Changes to a minibinder against a Paraburkholderia CdiA-CT domain

The target is a bacterial CdiA-CT RNase A domain-containing protein from Paraburkholderia.

Target sequence: MKKSLHRNIRIRLLRTSVFSTVACALALTMLNAAAQTCLPPANGNWAQWLGQQESAGGHAVRCHVGKSESGLIGRIINRGGGKGDTCAPYPEAASSFTDAKTMLRAISDAIKTSAPGAVTGPNGRTTLTGRSEQKVGLVVETFTGKDPSKNRSPCDANKGFVCQGTRNWVAVIEKNDADCFLLTAYPK

Starting minibinder: MTRKEIILEFIKKLKKELGPDAKLIDWHYREKNQYGQPVVEIIFENKKTGEVVVKKYKYKDVKKYVL

Modelled complex:
Amino acid sequence: MKKSLHRNIRIRLLRTSVFSTVACALALTMLNAAAQTCLPPANGNWAQWLGQQESAGGHAVRCHVGKSESGLIGRIINRGGGKGDTCAPYPEAASSFTDAKTMLRAISDAIKTSAPGAVTGPNGRTTLTGRSEQKVGLVVETFTGKDPSKNRSPCDANKGFVCQGTRNWVAVIEKNDADCFLLTAYPK
Amino acid sequence: MTRKEIILEFIKKLKKELGPDAKLIDWHYREKNQYGQPVVEIIFENKKTGEVVVKKYKYKDVKKYVL
């Protein structure tokens, strides 16, 4: 057991000294880590933070970041159903941020402007929506011919699909007793 | 039926219940939630309003419903 626990325990145990020093220190450390896991770090170990979201159960990076037009079409029709495919197939729309930096900037800006309770509120899911000043990514949908014709262009890779750059995005944060993490994020 | 097929059949039934404006955006199987149980998470978007709805189910309940 590390000797530095004494300092952390004094800071965190103002309520009582009745409990075991080791157990309380570990519990407080775990609670602090959980509270920070759905907020992007102010001082940027962004890659580690994104990896932690994916490890907690999120899929924003693996499914919605840096995907090509052809890759998104492939997800819709399940062309990539081979080994290593971790993105669930047959969505009616598939989308991707241009890159991880674009996604992170959008989410970070929205968190900075949100009321504190919007992100850290009751257990459940918090849905953040936003519209960035610049396009954040690409949305691909099957062309039905009955689509409202929002002036969407056929995809270059396959005219059976419509492709649209967008400034709009969604992020879904899941909070429970043990965890708070980015469940998913995608352009819309 | 495979796990993927079971979940897709469940989603088909959900879409019928939610109505014609529900658009399937995403779904994900997770081996363990905070209680160690397999879960399915499904995201729909309303075609008319753009509202996002996230549904979460224990996989055992999904399986029981379909099978």

All structures here are computed, as is every verdict on whether a change strengthens, weakens or maintains binding; nothing is measured.

The first round combines Lys23Glu, Glu41Asn, Lys47Glu and Val52Phe, and predicted affinity is far lower. The starting binder's Lys23 forms a salt bridge with target Glu141, and its Val52 sits against target Thr127 and Val170. Charge reversal or extra bulk could disturb these sites, but the variant cannot be placed reliably, so the cause is unresolved. The starting design remains the incumbent.

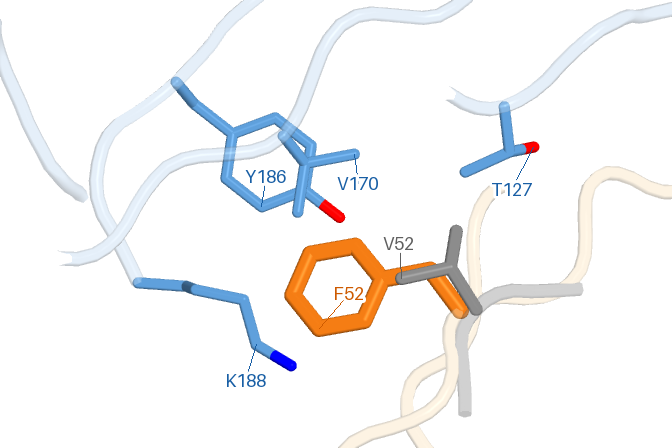
Val52Phe, laid onto the earlier pose near Thr127, Val170, Tyr186 and Lys188, with the old side chain gray, the new one orange and target residues blue. The close-ups each come from a single predicted structure, whose polar contacts are dashed; only those that persist from model to model count as bonds in the text.

Next come Lys15Arg, Arg30Gln, Tyr35Leu and Glu41Met, whose joint predicted effect is negative. The arginine keeps the binder helix's salt bridge to target Glu92, but Gln30 and Met41 only graze target Gly57 and Leu183, where their predecessors made firmer contact. Binder Lys56 also leaves target Arg125. The loss may reflect this general loosening.

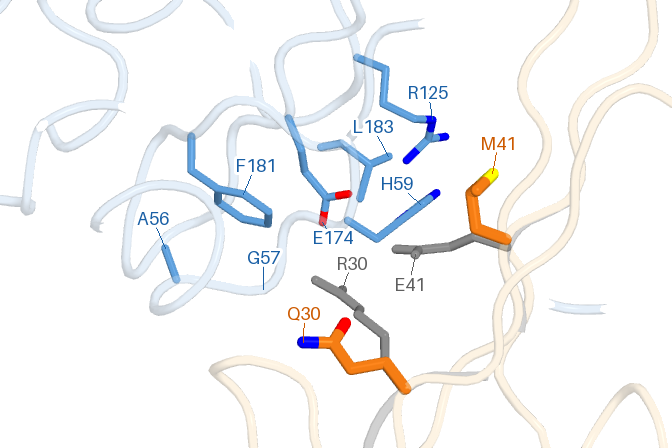
Arg30Gln and Glu41Met near target Gly57, His59 and Leu183.

Tyr35Lys alone is predicted to be neutral and is not kept. The tyrosine, in a binder loop, only brushes target Asp177, and the lysine finds no lasting partner, so little seems at stake.

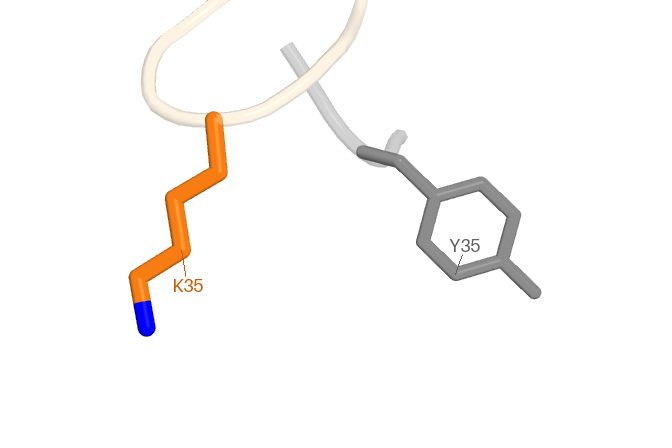
Tyr35Lys, with the old binder laid onto the new pose and no target residue close enough to draw.

With Ile43Tyr, in the binder's second strand, predicted affinity falls sharply. The isoleucine lies at the fringe of target Thr184 and Tyr186, whereas the ring presses against Leu183 and Thr184. Meanwhile, binder Arg30 loses target Gly57, Glu41 loses Leu183, and Glu45 loses its salt bridge to Lys188. The bulkier side chain probably gains its contacts by displacing its neighbors.

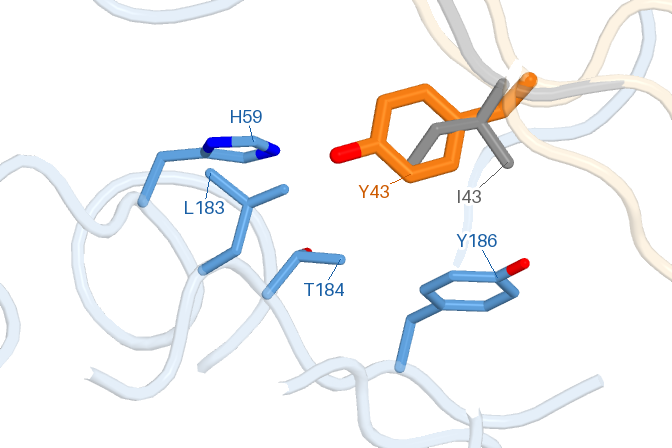
Ile43Tyr among target His59, Leu183, Thr184 and Tyr186.

The set Arg30Lys, Ile43Lys, Val54Ala and Lys56Leu is predicted to be strongly deleterious. The binder adopts a different pose, with neither new lysine engaged. In its third strand, Ala54 and Leu56 make backbone hydrogen bonds to target Thr127 and Arg125, replacing side-chain contacts with Arg125, Val172 and Glu174. No one change can be singled out.

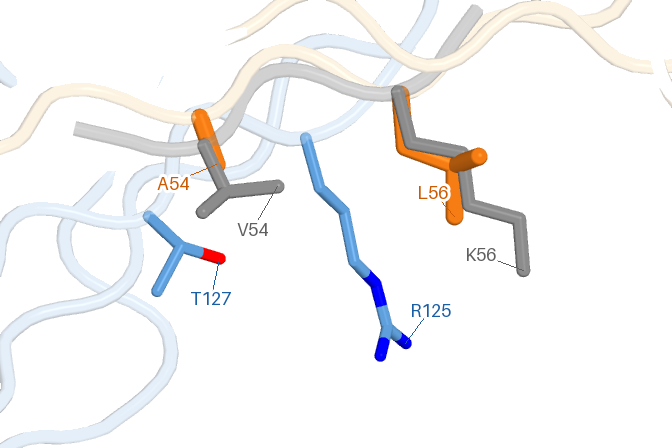
Val54Ala and Lys56Leu by target Arg125 and Thr127, with the old binder laid onto the new pose.

For Leu8Ala, the predicted effect is large and negative. Leu8 reaches from the binder's helix to target Tyr90, and alanine is too short to follow. A hydrogen bond gained between binder His28 and target His59 does not compensate. The leucine likely supplies important hydrophobic contact, and may also support the binder's own fold.

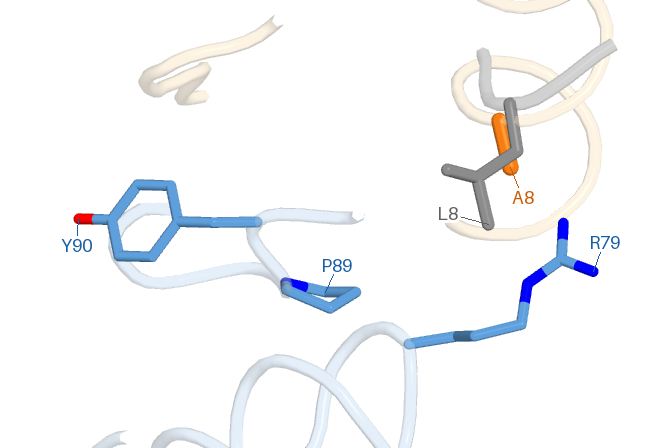
Leu8Ala beside target Arg79, Pro89 and Tyr90.

Leu24Trp, Glu41Gln, Lys47Tyr and Lys56Tyr together give much lower predicted affinity. Trp24, in the binder's first strand, retains the backbone hydrogen bonds to target Glu92 but loses leucine's contact with Pro91. Gln41 and Tyr56 hydrogen-bond to target His59 and Glu174, yet binder Trp27 loses its bond to the Pro89 backbone and Glu45 its bridge to Lys188. A poorer fit along the target's proline-rich loop may contribute.

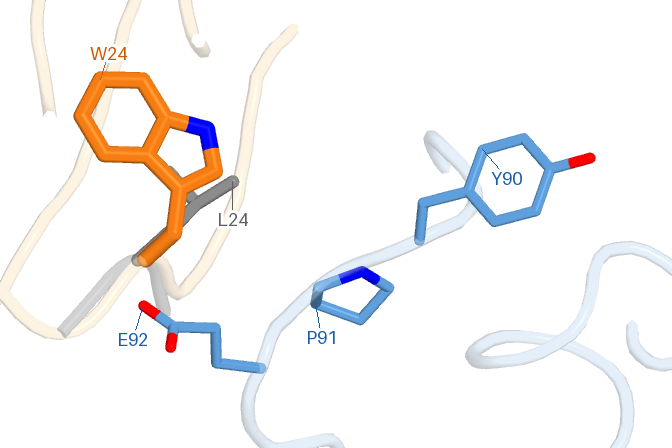
Leu24Trp against target Tyr90, Pro91 and Glu92.

Glu45Asp leaves predicted affinity essentially unchanged. The shorter acid still pairs with target Lys188, suggesting that either length serves, and binder Asp26 gains a hydrogen bond to target Thr184 without evident benefit. The starting design is still the incumbent.

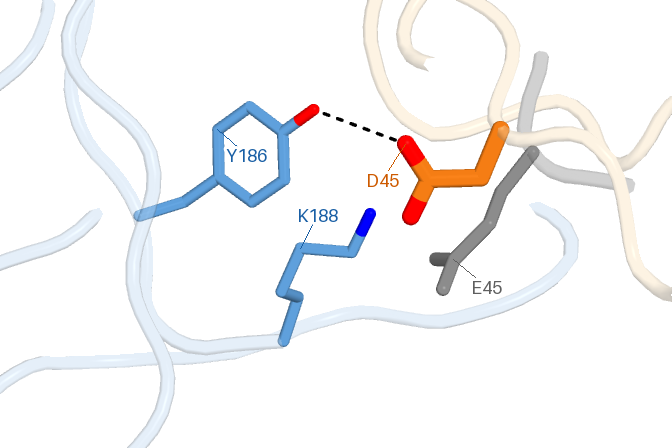
Glu45Asp near target Tyr186 and Lys188.

Lys56Tyr, now on its own, is predicted to be beneficial. The lysine bridges to target Glu174 but also holds its positive charge beside target Arg125. Tyrosine gives up the bridge and lies against the arginine uncharged, while binder Glu41 gains a salt bridge to that same arginine. Relief of repulsion and the new pairing plausibly explain the gain, which the accompanying changes hid in the earlier combination. This design becomes the incumbent.

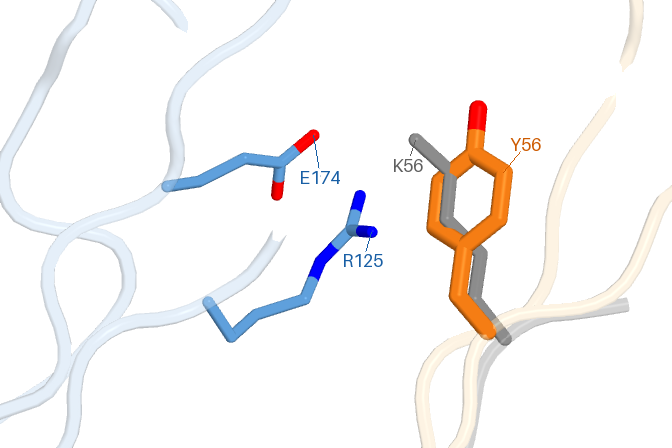
Lys56Tyr beside target Arg125 and Glu174.

Predicted affinity is much lower with Leu24Lys. The bonds to target Glu92 survive, and a hydrogen bond to the Tyr90 backbone is added, but contact with Pro91 disappears, just as it does with tryptophan. Leucine's nonpolar fit against that proline seems to matter more than an extra polar bond.

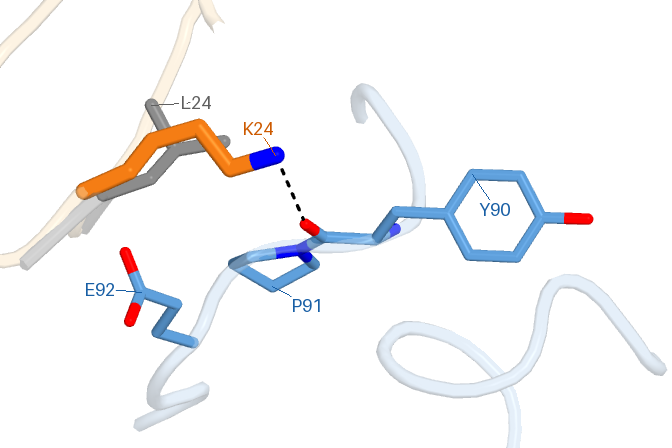
Leu24Lys against target Tyr90, Pro91 and Glu92.

The next round brings Gln34Asn, Glu41Gln, Val52Tyr and Tyr56Phe, with a strongly negative predicted effect. No dependable binding arrangement emerges, so new contacts cannot be read. Gln41 lacks the charge for the incumbent's bridge to target Arg125, and this is the second poorly placed variant with an aromatic at binder position 52, though neither observation isolates a cause.

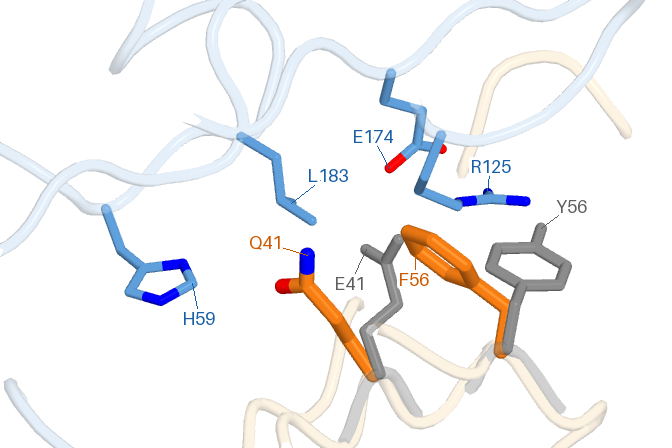
Glu41Gln and Tyr56Phe, laid onto the earlier pose near target His59, Arg125, Glu174 and Leu183.

Asp26Glu, His28Glu, Gln34Glu and Glu41Asn together raise predicted affinity. In the binder's first strand, the longer Glu26 keeps hydrogen bonds to target His59 and His64, gives up the salt bridge to Arg75, and reaches Thr184. Glu28 hydrogen-bonds to target His59 and pairs with Arg62. Asn41 stays against target Leu183, losing the Arg125 bridge but also removing an acid from beside Glu174, which now pairs with binder Arg30. Glu34 keeps touching target Asn176, although it sits near the like charges of Glu174 and Asp177. A better match to the histidine and arginine patch is a reasonable explanation, but the credit belongs to the set. All four changes enter the incumbent, alongside Tyr56.

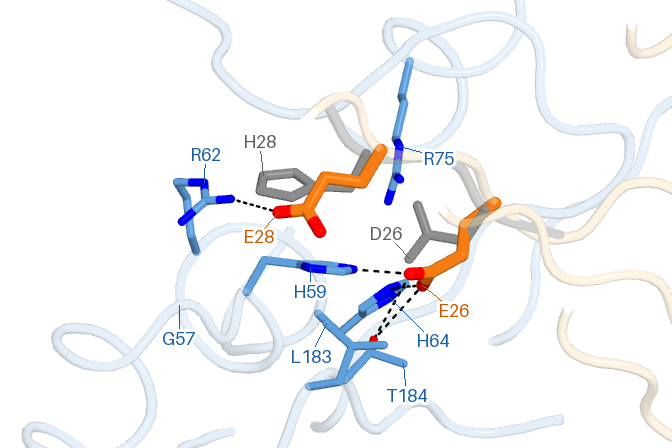
Asp26Glu and His28Glu facing target His59, Arg62, His64, Arg75 and Thr184.

Combining Lys23Tyr, Trp27Asn, Arg30Gln and Gly50Glu is predicted to be highly deleterious. Asn27 preserves the hydrogen bond to the target's Pro89 backbone but cannot cover Ala88 and Pro89 as the indole does. Salt bridges to target Glu141 and Glu174 go, as does binder Glu28's hydrogen bond to His59, while Glu50 keeps the backbone bond to target Lys188. Several losses probably add up.

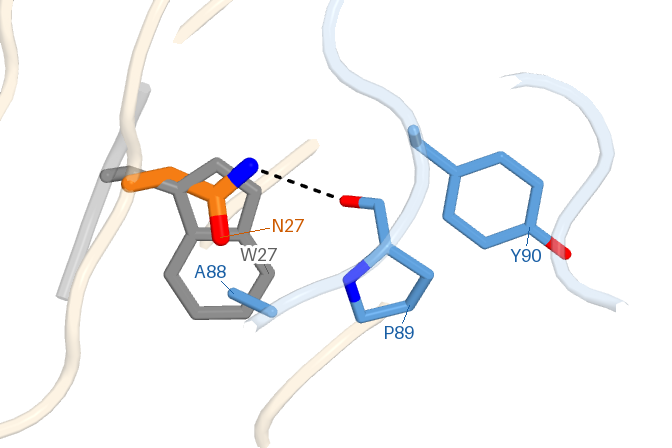
Trp27Asn by target Ala88, Pro89 and Tyr90.

Taken alone, Lys23Glu has a negative predicted effect. The side chain still rests on target Glu92, but now presents an acid to Glu141, turning an attraction into a likely repulsion.

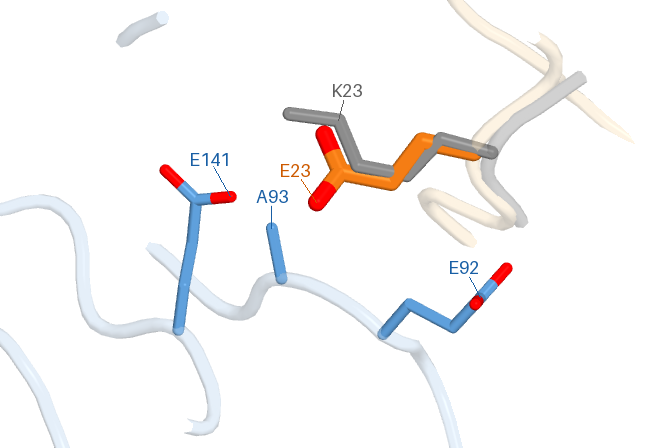
Lys23Glu near target Glu92, Ala93 and Glu141.

Under Leu8Ile, Lys15Met, Glu26Pro and Lys47Glu, predicted affinity drops steeply. The binder shifts pose, and none of the four new residues holds a contact. The original links from these positions to target Tyr90, Glu92 and the histidines are gone. Proline may also distort the binder's strand, though its share is unknown.

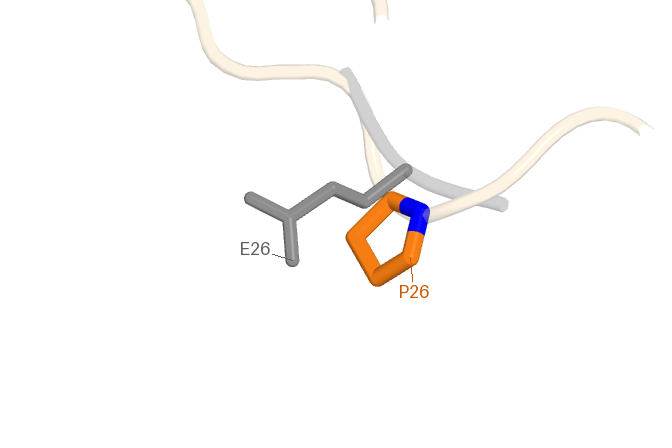
Glu26Pro, with the old binder laid onto the new pose and no target residue within drawing range.

Lys23Met is predicted to be neutral, and the incumbent stays. Methionine lies along target Glu92 and Ala93 with no bridge to Glu141, and binder Trp27 loses some contact with target Pro89. The bridge thus appears replaceable, which suggests that glutamate's penalty here comes mainly from its negative charge.

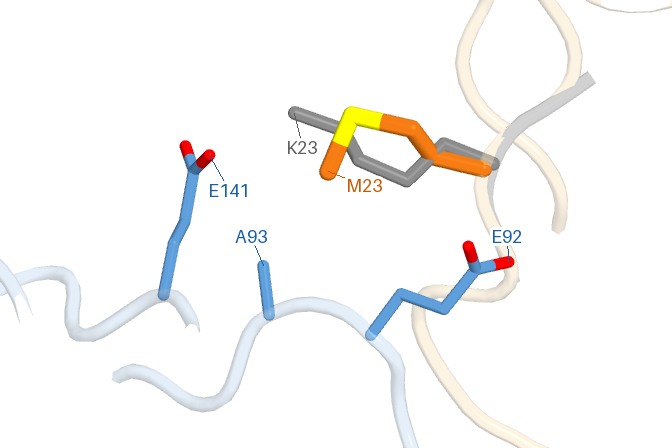
Lys23Met near target Glu92, Ala93 and Glu141.

The best design overall carries Asp26Glu, His28Glu, Gln34Glu, Glu41Asn and Lys56Tyr. Its predicted affinity is far higher than the starting design's, and its interface is modelled with confidence.

Final minibinder: MTRKEIILEFIKKLKKELGPDAKLIEWEYREKNEYGQPVVNIIFENKKTGEVVVKYYKYKDVKKYVL

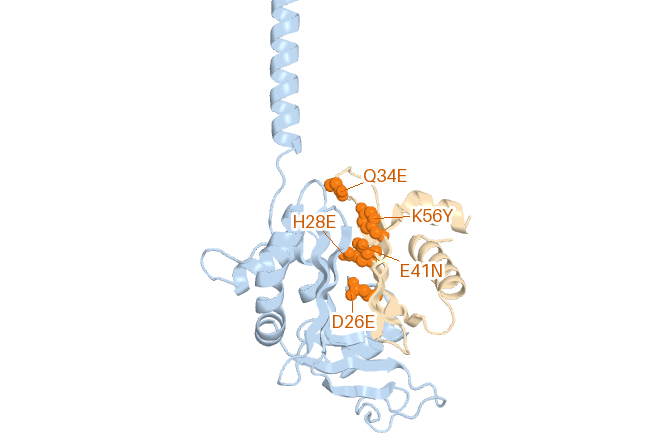
The final complex, with the target pale blue, the binder pale orange and side chains that differ from the start as orange spheres.

The predictions favor a binder that fits closely against the target's loop from Ala88 to Glu92. Leucines at binder positions 8 and 24, meeting Tyr90 and Pro91, have the clearest support, while Trp27 is supported only by a combined change. Glutamates at binder positions 26 and 28 appear to suit target His59, Arg62 and His64, on the evidence of a set that includes Glu34 and Asn41. Tyrosine is preferred to lysine at binder position 56, against target Arg125. Along the target's sheet, the predictions favor keeping the binder's compact Ile43 and, less certainly, Val52 and Val54. There is latitude for either acid at binder position 45, lysine or methionine at 23, and tyrosine or lysine at 35. They disfavor an acid facing target Glu141, a tyrosine at binder position 43, and trading the leucines' nonpolar contacts for a shorter or charged side chain.